The target was 60S ribosomal protein L33-A from Sordariomycetes.

Target sequence: MPTEAGHRLYVKGRHLSYQRSRRTTHPKTSLIKIEGVDDTAAANFYLGKKVAYVYRGQKEVRGTKIRVIWGKVTRPHGNSGVVRAKFTNPLPARSFGASVRIMLYPSSI

Starting minibinder sequence: QLPIYSEEMLEAMLMSVVIAASAAGLDDEEALERAFDKFDDRVEREAKEGKPPKNADEAYEVAEEVIRQ

Folding the sequences together gives this model.
Amino acid sequence: MPTEAGHRLYVKGRHLSYQRSRRTTHPKTSLIKIEGVDDTAAANFYLGKKVAYVYRGQKEVRGTKIRVIWGKVTRPHGNSGVVRAKFTNPLPARSFGASVRIMLYPSSI
Amino acid sequence: QLPIYSEEMLEAMLMSVVIAASAAGLDDEEALERAFDKFDDRVEREAKEGKPPKNADEAYEVAEEVIRQ
């Protein structure tokens, strides 16, 4: 049984799109579908959790081309378990549909 | 029950695995996920023994060890 996912550092999610209001797009706020989360009640567990978008850049920094954009889950979006996450930098548009990692460990501050 | 870590420590843990895996040439998604699984298993085991990593340097040492295995 695949019930031991809670022992992982993170759970996976997918970057769906940017948050929009009327005709305005808010690129620092993204909609994330968290795997295994199908309603608002389940989504509430993830409020305040850190989210990482891990990608490969062109230039090496500290011996690696891998980069991370950090964000936090801020609130539920709709009733189907999607959440809003605010990121320090906008996720690139090419990341729509790409995986993100929601840190499973609770954190202070 | 999951351990509680500071936000800075969570960042250090993620980056340690990413950096150590990249240095070892393990940079595709599947290899990275296996590295995270090994790291998570090791950290959880050590936390149960009262020895969770306390800072970024300790997190990196754990990441290097599990990737080398």

All structures and effects on binding were obtained by computation, and none was measured experimentally.

The first mutant changed binder leucine 2 to glycine and glutamate 33 to arginine. Leu2, in the opening loop, had rested against target Tyr105, while Glu33, in helix 2, had formed a salt bridge with target Lys12. With both changes made, binding was expected to decrease relative to the parent sequence. No reliable binding arrangement emerged. Arginine may have repelled the lysine, although the loss of the leucine could also have contributed.

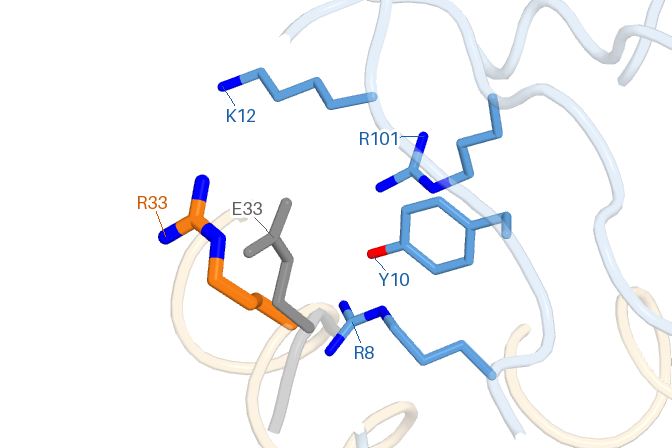
Binder glutamate 33 to arginine, with the old side chain in gray, the new one in orange, and target Arg8, Tyr10, Lys12 and Arg101 in blue. Dashes in these pictures mark polar contacts in a single prediction; a bond that most other predictions lack is treated as absent in the text.

In binder helix 2, aspartate 40 to glutamate was combined with glutamate 44 to isoleucine. Asp40 had hydrogen-bonded to the backbone of target Arg8 and Leu9, and Glu44 to target His7. When the pair was introduced, predicted binding was essentially unchanged, and the parent sequence was retained. Glu40 preserved the backbone bonds and both new residues lay against target His7, suggesting that the old contacts had been adequately replaced.

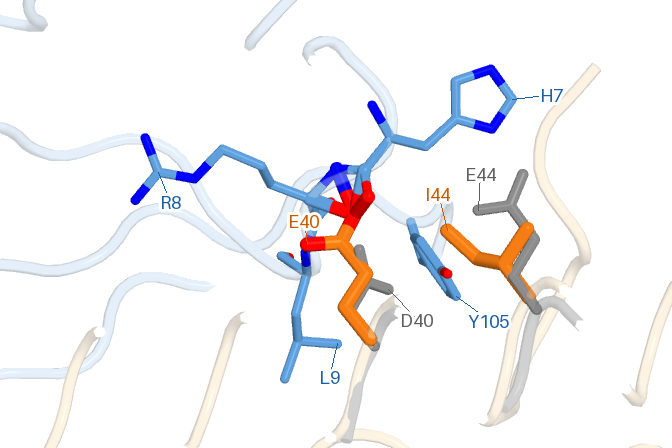
Binder aspartate 40 to glutamate and glutamate 44 to isoleucine, with target His7, Arg8 and Leu9.

Binder leucine 10, which lay in helix 1 against target Tyr105, was changed to glutamine. Against the parent sequence, this mutant won on predicted binding and was carried forward. Gln10 still touched the tyrosine and added a hydrogen bond to its backbone. The amide, a polar group that leucine lacks, probably outweighed the loss of a backbone bond between binder Tyr5 and target Ser108.

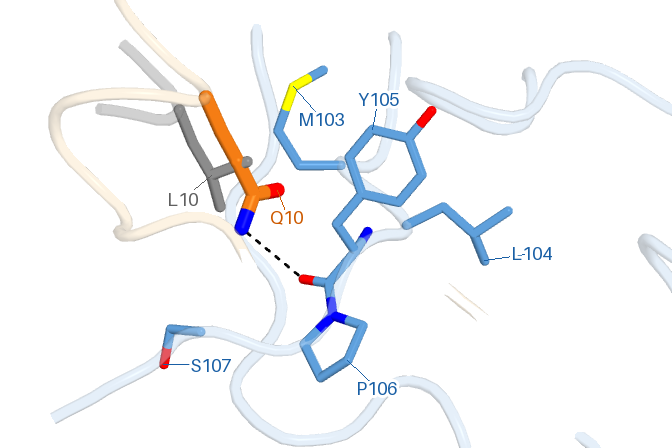
Binder leucine 10 to glutamine, with target Met103, Tyr105 and Pro106.

The next mutant changed binder isoleucine 4 to methionine and isoleucine 19 to tryptophan. Loop residue Ile4 had contacted target Pro106, Ser107 and Ser108, whereas Ile19, in helix 1, had only grazed target Arg62 and Thr64. Binding was expected to stay level with the parent sequence, and neither change was kept. Met4 touched only target Pro106 and Trp19 settled against target Thr64, so a loss at one site may have offset a gain at the other.

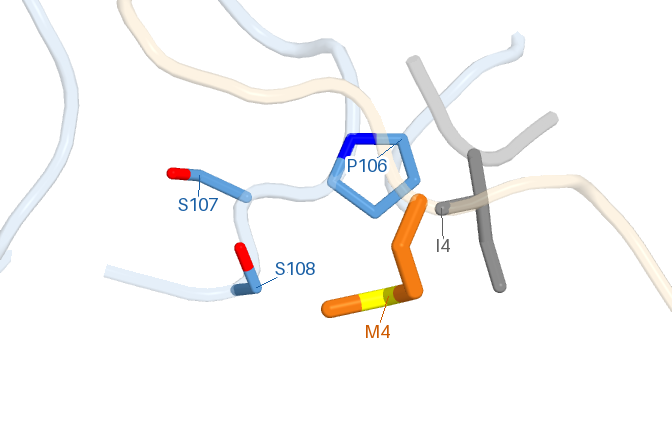
Binder isoleucine 4 to methionine, with target Pro106, Ser107 and Ser108.

Glutamate 29 of binder helix 2, which formed salt bridges with target Lys12 and Arg101, was changed to tryptophan. Its introduction weakened predicted binding, and the mutant was set aside. Trp29 lay against target Val54, but this hydrophobic contact apparently did not repay the loss of charge pairing.

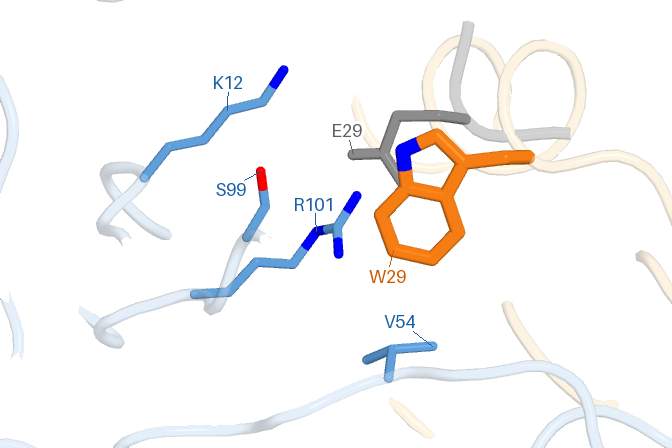
Binder glutamate 29 to tryptophan, with target Lys12, Val54 and Arg101.

The same binder glutamate 29, the partner of target Lys12 and Arg101, was then changed to arginine. This mutant was predicted to lose to the parent sequence, and it could not be placed on the target with confidence. Repulsion between like charges was a plausible cause, and both replacements pointed to a preference for an acid beside this basic patch.

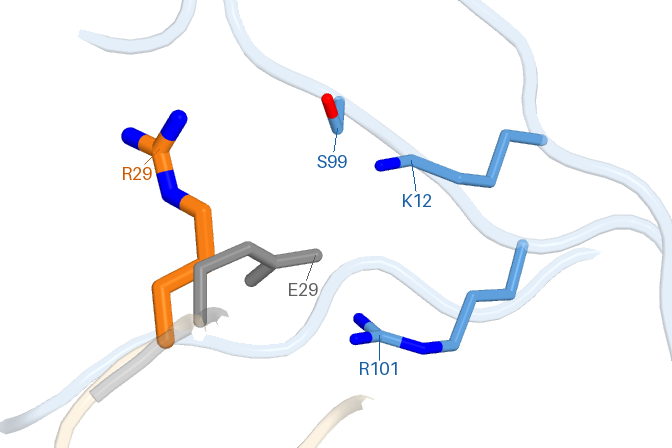
Binder glutamate 29 to arginine, with target Lys12, Ser99 and Arg101.

Binder leucine 14 to phenylalanine was paired with glutamate 44 to isoleucine. Leu14, in helix 1, had touched target Trp70 and Met103, while Glu44 had no persistent contact in this parent sequence. Once both changes were made, binding was expected to increase greatly, and both were adopted. Phe14 reached target Ala52, Val54, Val68, Trp70, Arg101 and Met103, and Ile44 met target Leu9. The ring probably covered the largely hydrophobic face of the target's strands more fully than leucine had. Ile44 had earlier appeared in a neutral mutant, which hinted at a larger role for Phe14, but neither change was tested alone.

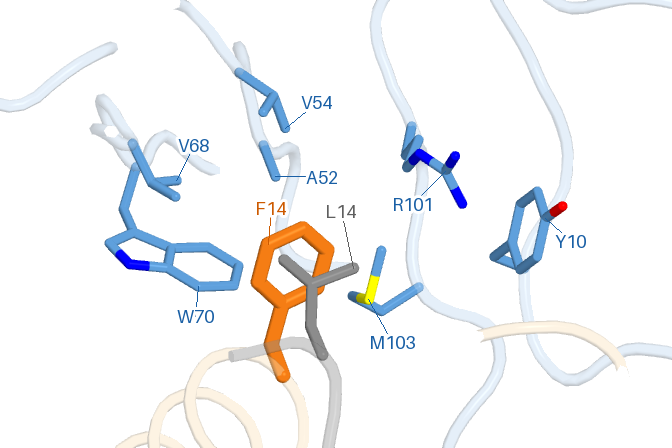
Binder leucine 14 to phenylalanine, with target Ala52, Val54, Val68, Trp70, Arg101 and Met103.

Binder aspartate 40 was next changed to leucine. It had lain against target Arg8 and Leu9 and hydrogen-bonded to the backbone of the latter. When leucine was introduced, modelled binding weakened, so the aspartate stayed. Leu40 touched target His7, Arg8, Leu9 and Tyr105, yet its side chain could not accept a hydrogen bond. The earlier glutamate had kept that bond in a tolerated mutant, suggesting that it mattered more than broader contact.

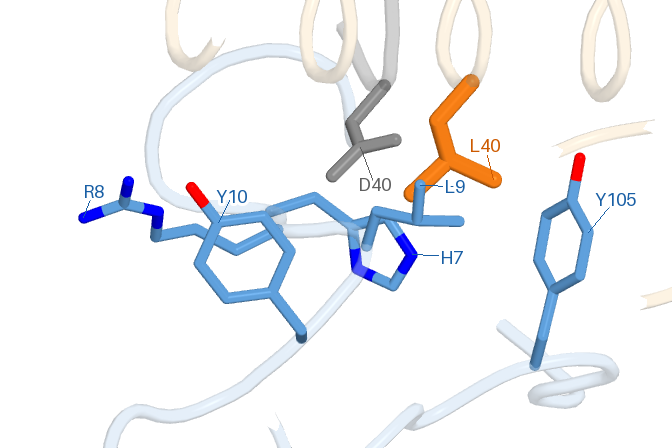
Binder aspartate 40 to leucine, with target His7, Arg8, Leu9 and Tyr105.

In binder helix 1, glutamate 11 was changed to tryptophan. Glu11 had rested against target Lys50 and Trp70, forming a salt bridge with the lysine. Against the parent sequence, the mutant lost heavily on predicted binding. No dependable model of the complex was obtained, but removing the charge and adding a bulky ring may both have been disruptive.

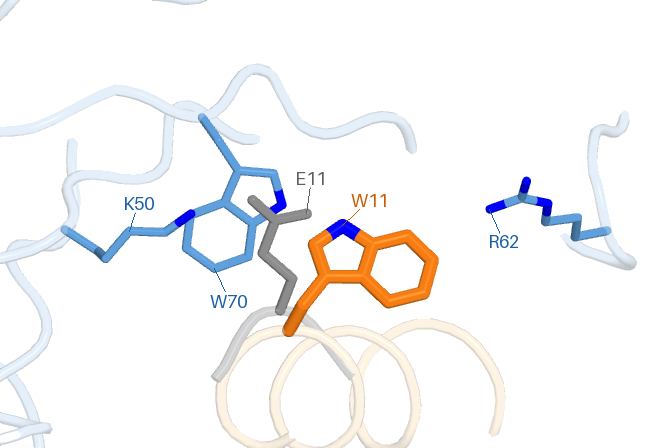
Binder glutamate 11 to tryptophan, with target Lys50 and Trp70.

Aspartate 41 of binder helix 2, which only brushed target Gly6 and His7, was changed to glutamate. Binding was expected to increase, and this mutant became the parent sequence. Glu41 lay against target His7, presumably because the additional methylene group extended its reach while preserving its charge.

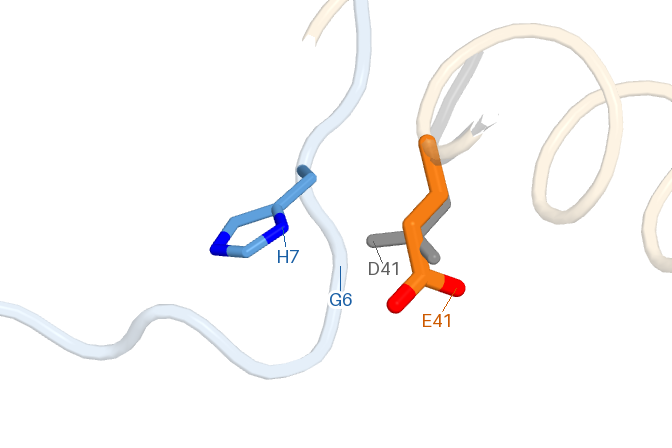
Binder aspartate 41 to glutamate, with target Gly6 and His7.

Glutamate 11 to threonine and valine 18 to isoleucine were then combined in binder helix 1. Glu11 had paired with target Lys50 and touched Trp70, while Val18 had contacted target Thr64 and Ile66. Together the changes weakened predicted binding, and the mutant was dropped. Ile18 kept the valine's partners, and Thr11 still touched target Trp70 but offered Lys50 a hydrogen bond in place of a salt bridge. The lost charge seemed the likelier cause, although this mutant could not separate the two changes.

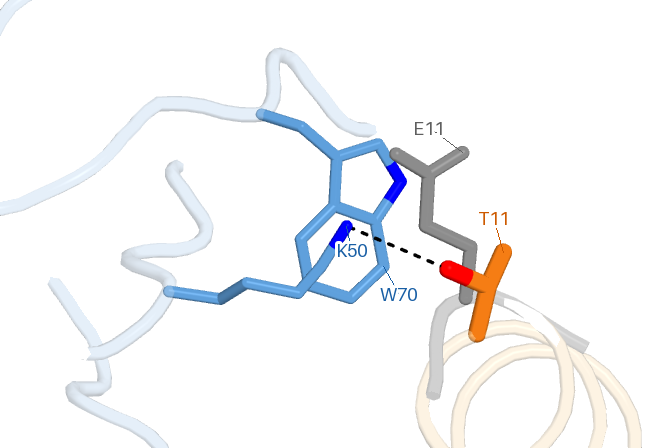
Binder glutamate 11 to threonine, with target Lys50 and Trp70.

Binder valine 18 to isoleucine was also tried with isoleucine 67 to valine. Val18 had sat against target Thr64 and Ile66, whereas Ile67, in helix 3, had made no lasting contact with the target. This pair was predicted to win over the parent sequence and was carried forward. Ile18 touched the same residues, and Val67 likewise found no steady partner. A closer fit of the larger isoleucine was possible, but the contacts did not explain the gain or assign it to either change.

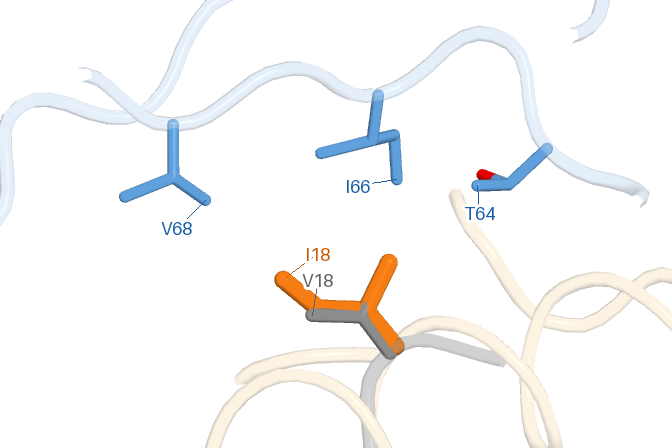
Binder valine 18 to isoleucine, with target Thr64, Ile66 and Val68.

Another mutant changed binder tyrosine 5 to phenylalanine and glutamine 10 to asparagine. Both old residues had touched target Tyr105, and Gln10 had also reached target Lys50. With these changes, binding was expected to fall sharply relative to the parent sequence. Phe5, in the opening loop, only skimmed target Leu9, Tyr105 and Pro106. Asn10 hydrogen-bonded to the backbone of target Tyr105 but lost the glutamine's packing. Trimming both side chains may have loosened this region more than a hydrogen bond could make up for.

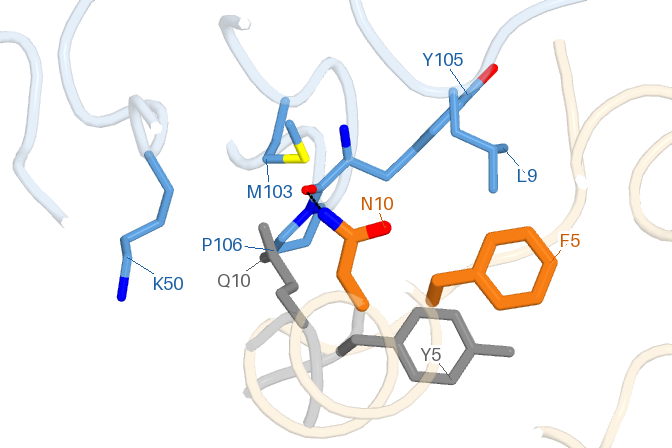
Binder tyrosine 5 to phenylalanine and glutamine 10 to asparagine, with target Leu9, Lys50, Tyr105 and Pro106.

Phenylalanine 36 of binder helix 2, which rested on target Arg101, was changed to tyrosine. When it was introduced into the parent sequence, computed binding was weakened. Tyr36 rested on the same arginine, so the contacts offered no explanation, though partly burying an unpaired hydroxyl might have carried a cost.

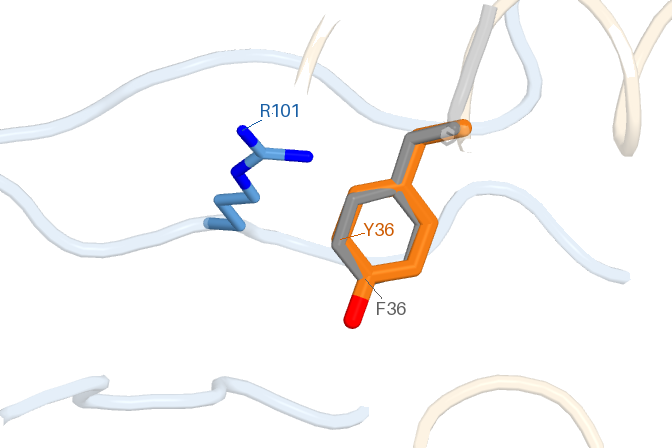
Binder phenylalanine 36 to tyrosine, with target Arg101.

In the same binder helix, leucine 32 to proline accompanied glutamate 33 to aspartate. Leu32 had touched target Ile66, and Glu33 had formed salt bridges with target Arg8 and Lys12. The mutant was predicted to lose to the parent sequence by a wide margin. Pro32 made no consistent contact, while Asp33 paired with target Lys12 and Arg101. Proline, lacking a backbone amide hydrogen, may have disturbed the helix, although a contribution from the shorter acid could not be excluded.

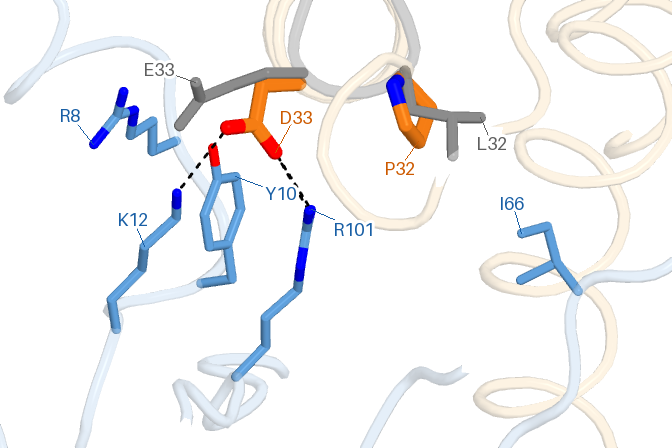
Binder leucine 32 to proline and glutamate 33 to aspartate, with target Arg8, Lys12, Ile66 and Arg101.

Binder glutamate 11, still salt-bridged to target Lys50 and lying against Trp70, was changed to threonine on its own. Binding was expected to decrease greatly relative to the parent sequence. Thr11 again hydrogen-bonded to the lysine and touched the tryptophan, and binder Glu7 also lost its salt bridge to that lysine. Threonine alone therefore sufficed for a predicted loss, supporting the inference that this position needed a negative charge.

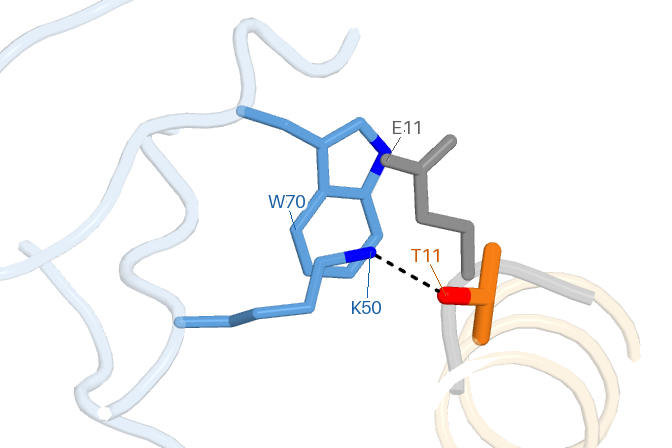
Binder glutamate 11 to threonine as a single change, with target Lys50 and Trp70.

The best design overall carried leucine 10 to glutamine, leucine 14 to phenylalanine, valine 18 to isoleucine, aspartate 41 to glutamate, glutamate 44 to isoleucine and isoleucine 67 to valine. It was predicted to bind far better than the starting minibinder, and its interface was modelled with confidence.

Final sequence: QLPIYSEEMQEAMFMSVIIAASAAGLDDEEALERAFDKFDERVIREAKEGKPPKNADEAYEVAEEVVRQ

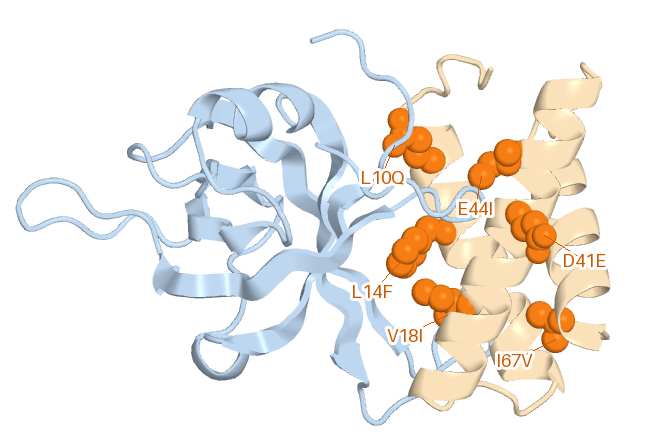
The final complex, with the target in pale blue, the binder in pale orange and the side chains that differ from the start as orange spheres.

Taken together, the predictions favored a binder with a hydrophobic center flanked by acids. At the center, binder Phe14 covered the target's strands around Val68, Trp70 and Met103, binder Ile18 and Leu32 met target Ile66, and binder Phe36 lay on target Arg101. Around it, binder Glu7 and Glu11 paired with target Lys50, and binder Glu33 and Asp37 with target Arg8. Along the target loop from His7 to Leu9, the favored binder offered a hydrogen-bond acceptor at position 40, glutamate at 41 and, less certainly, isoleucine at 44. Target Tyr105 was best served by binder Tyr5 and Gln10 together. The predictions argued against giving up the acids at binder positions 11, 29 and 40, even for wider hydrophobic contact, and against adding a hydroxyl at 36. On the weaker evidence of paired changes, they also disfavored trimming positions 5 and 10, placing a positive charge at 33, and putting proline in helix 2.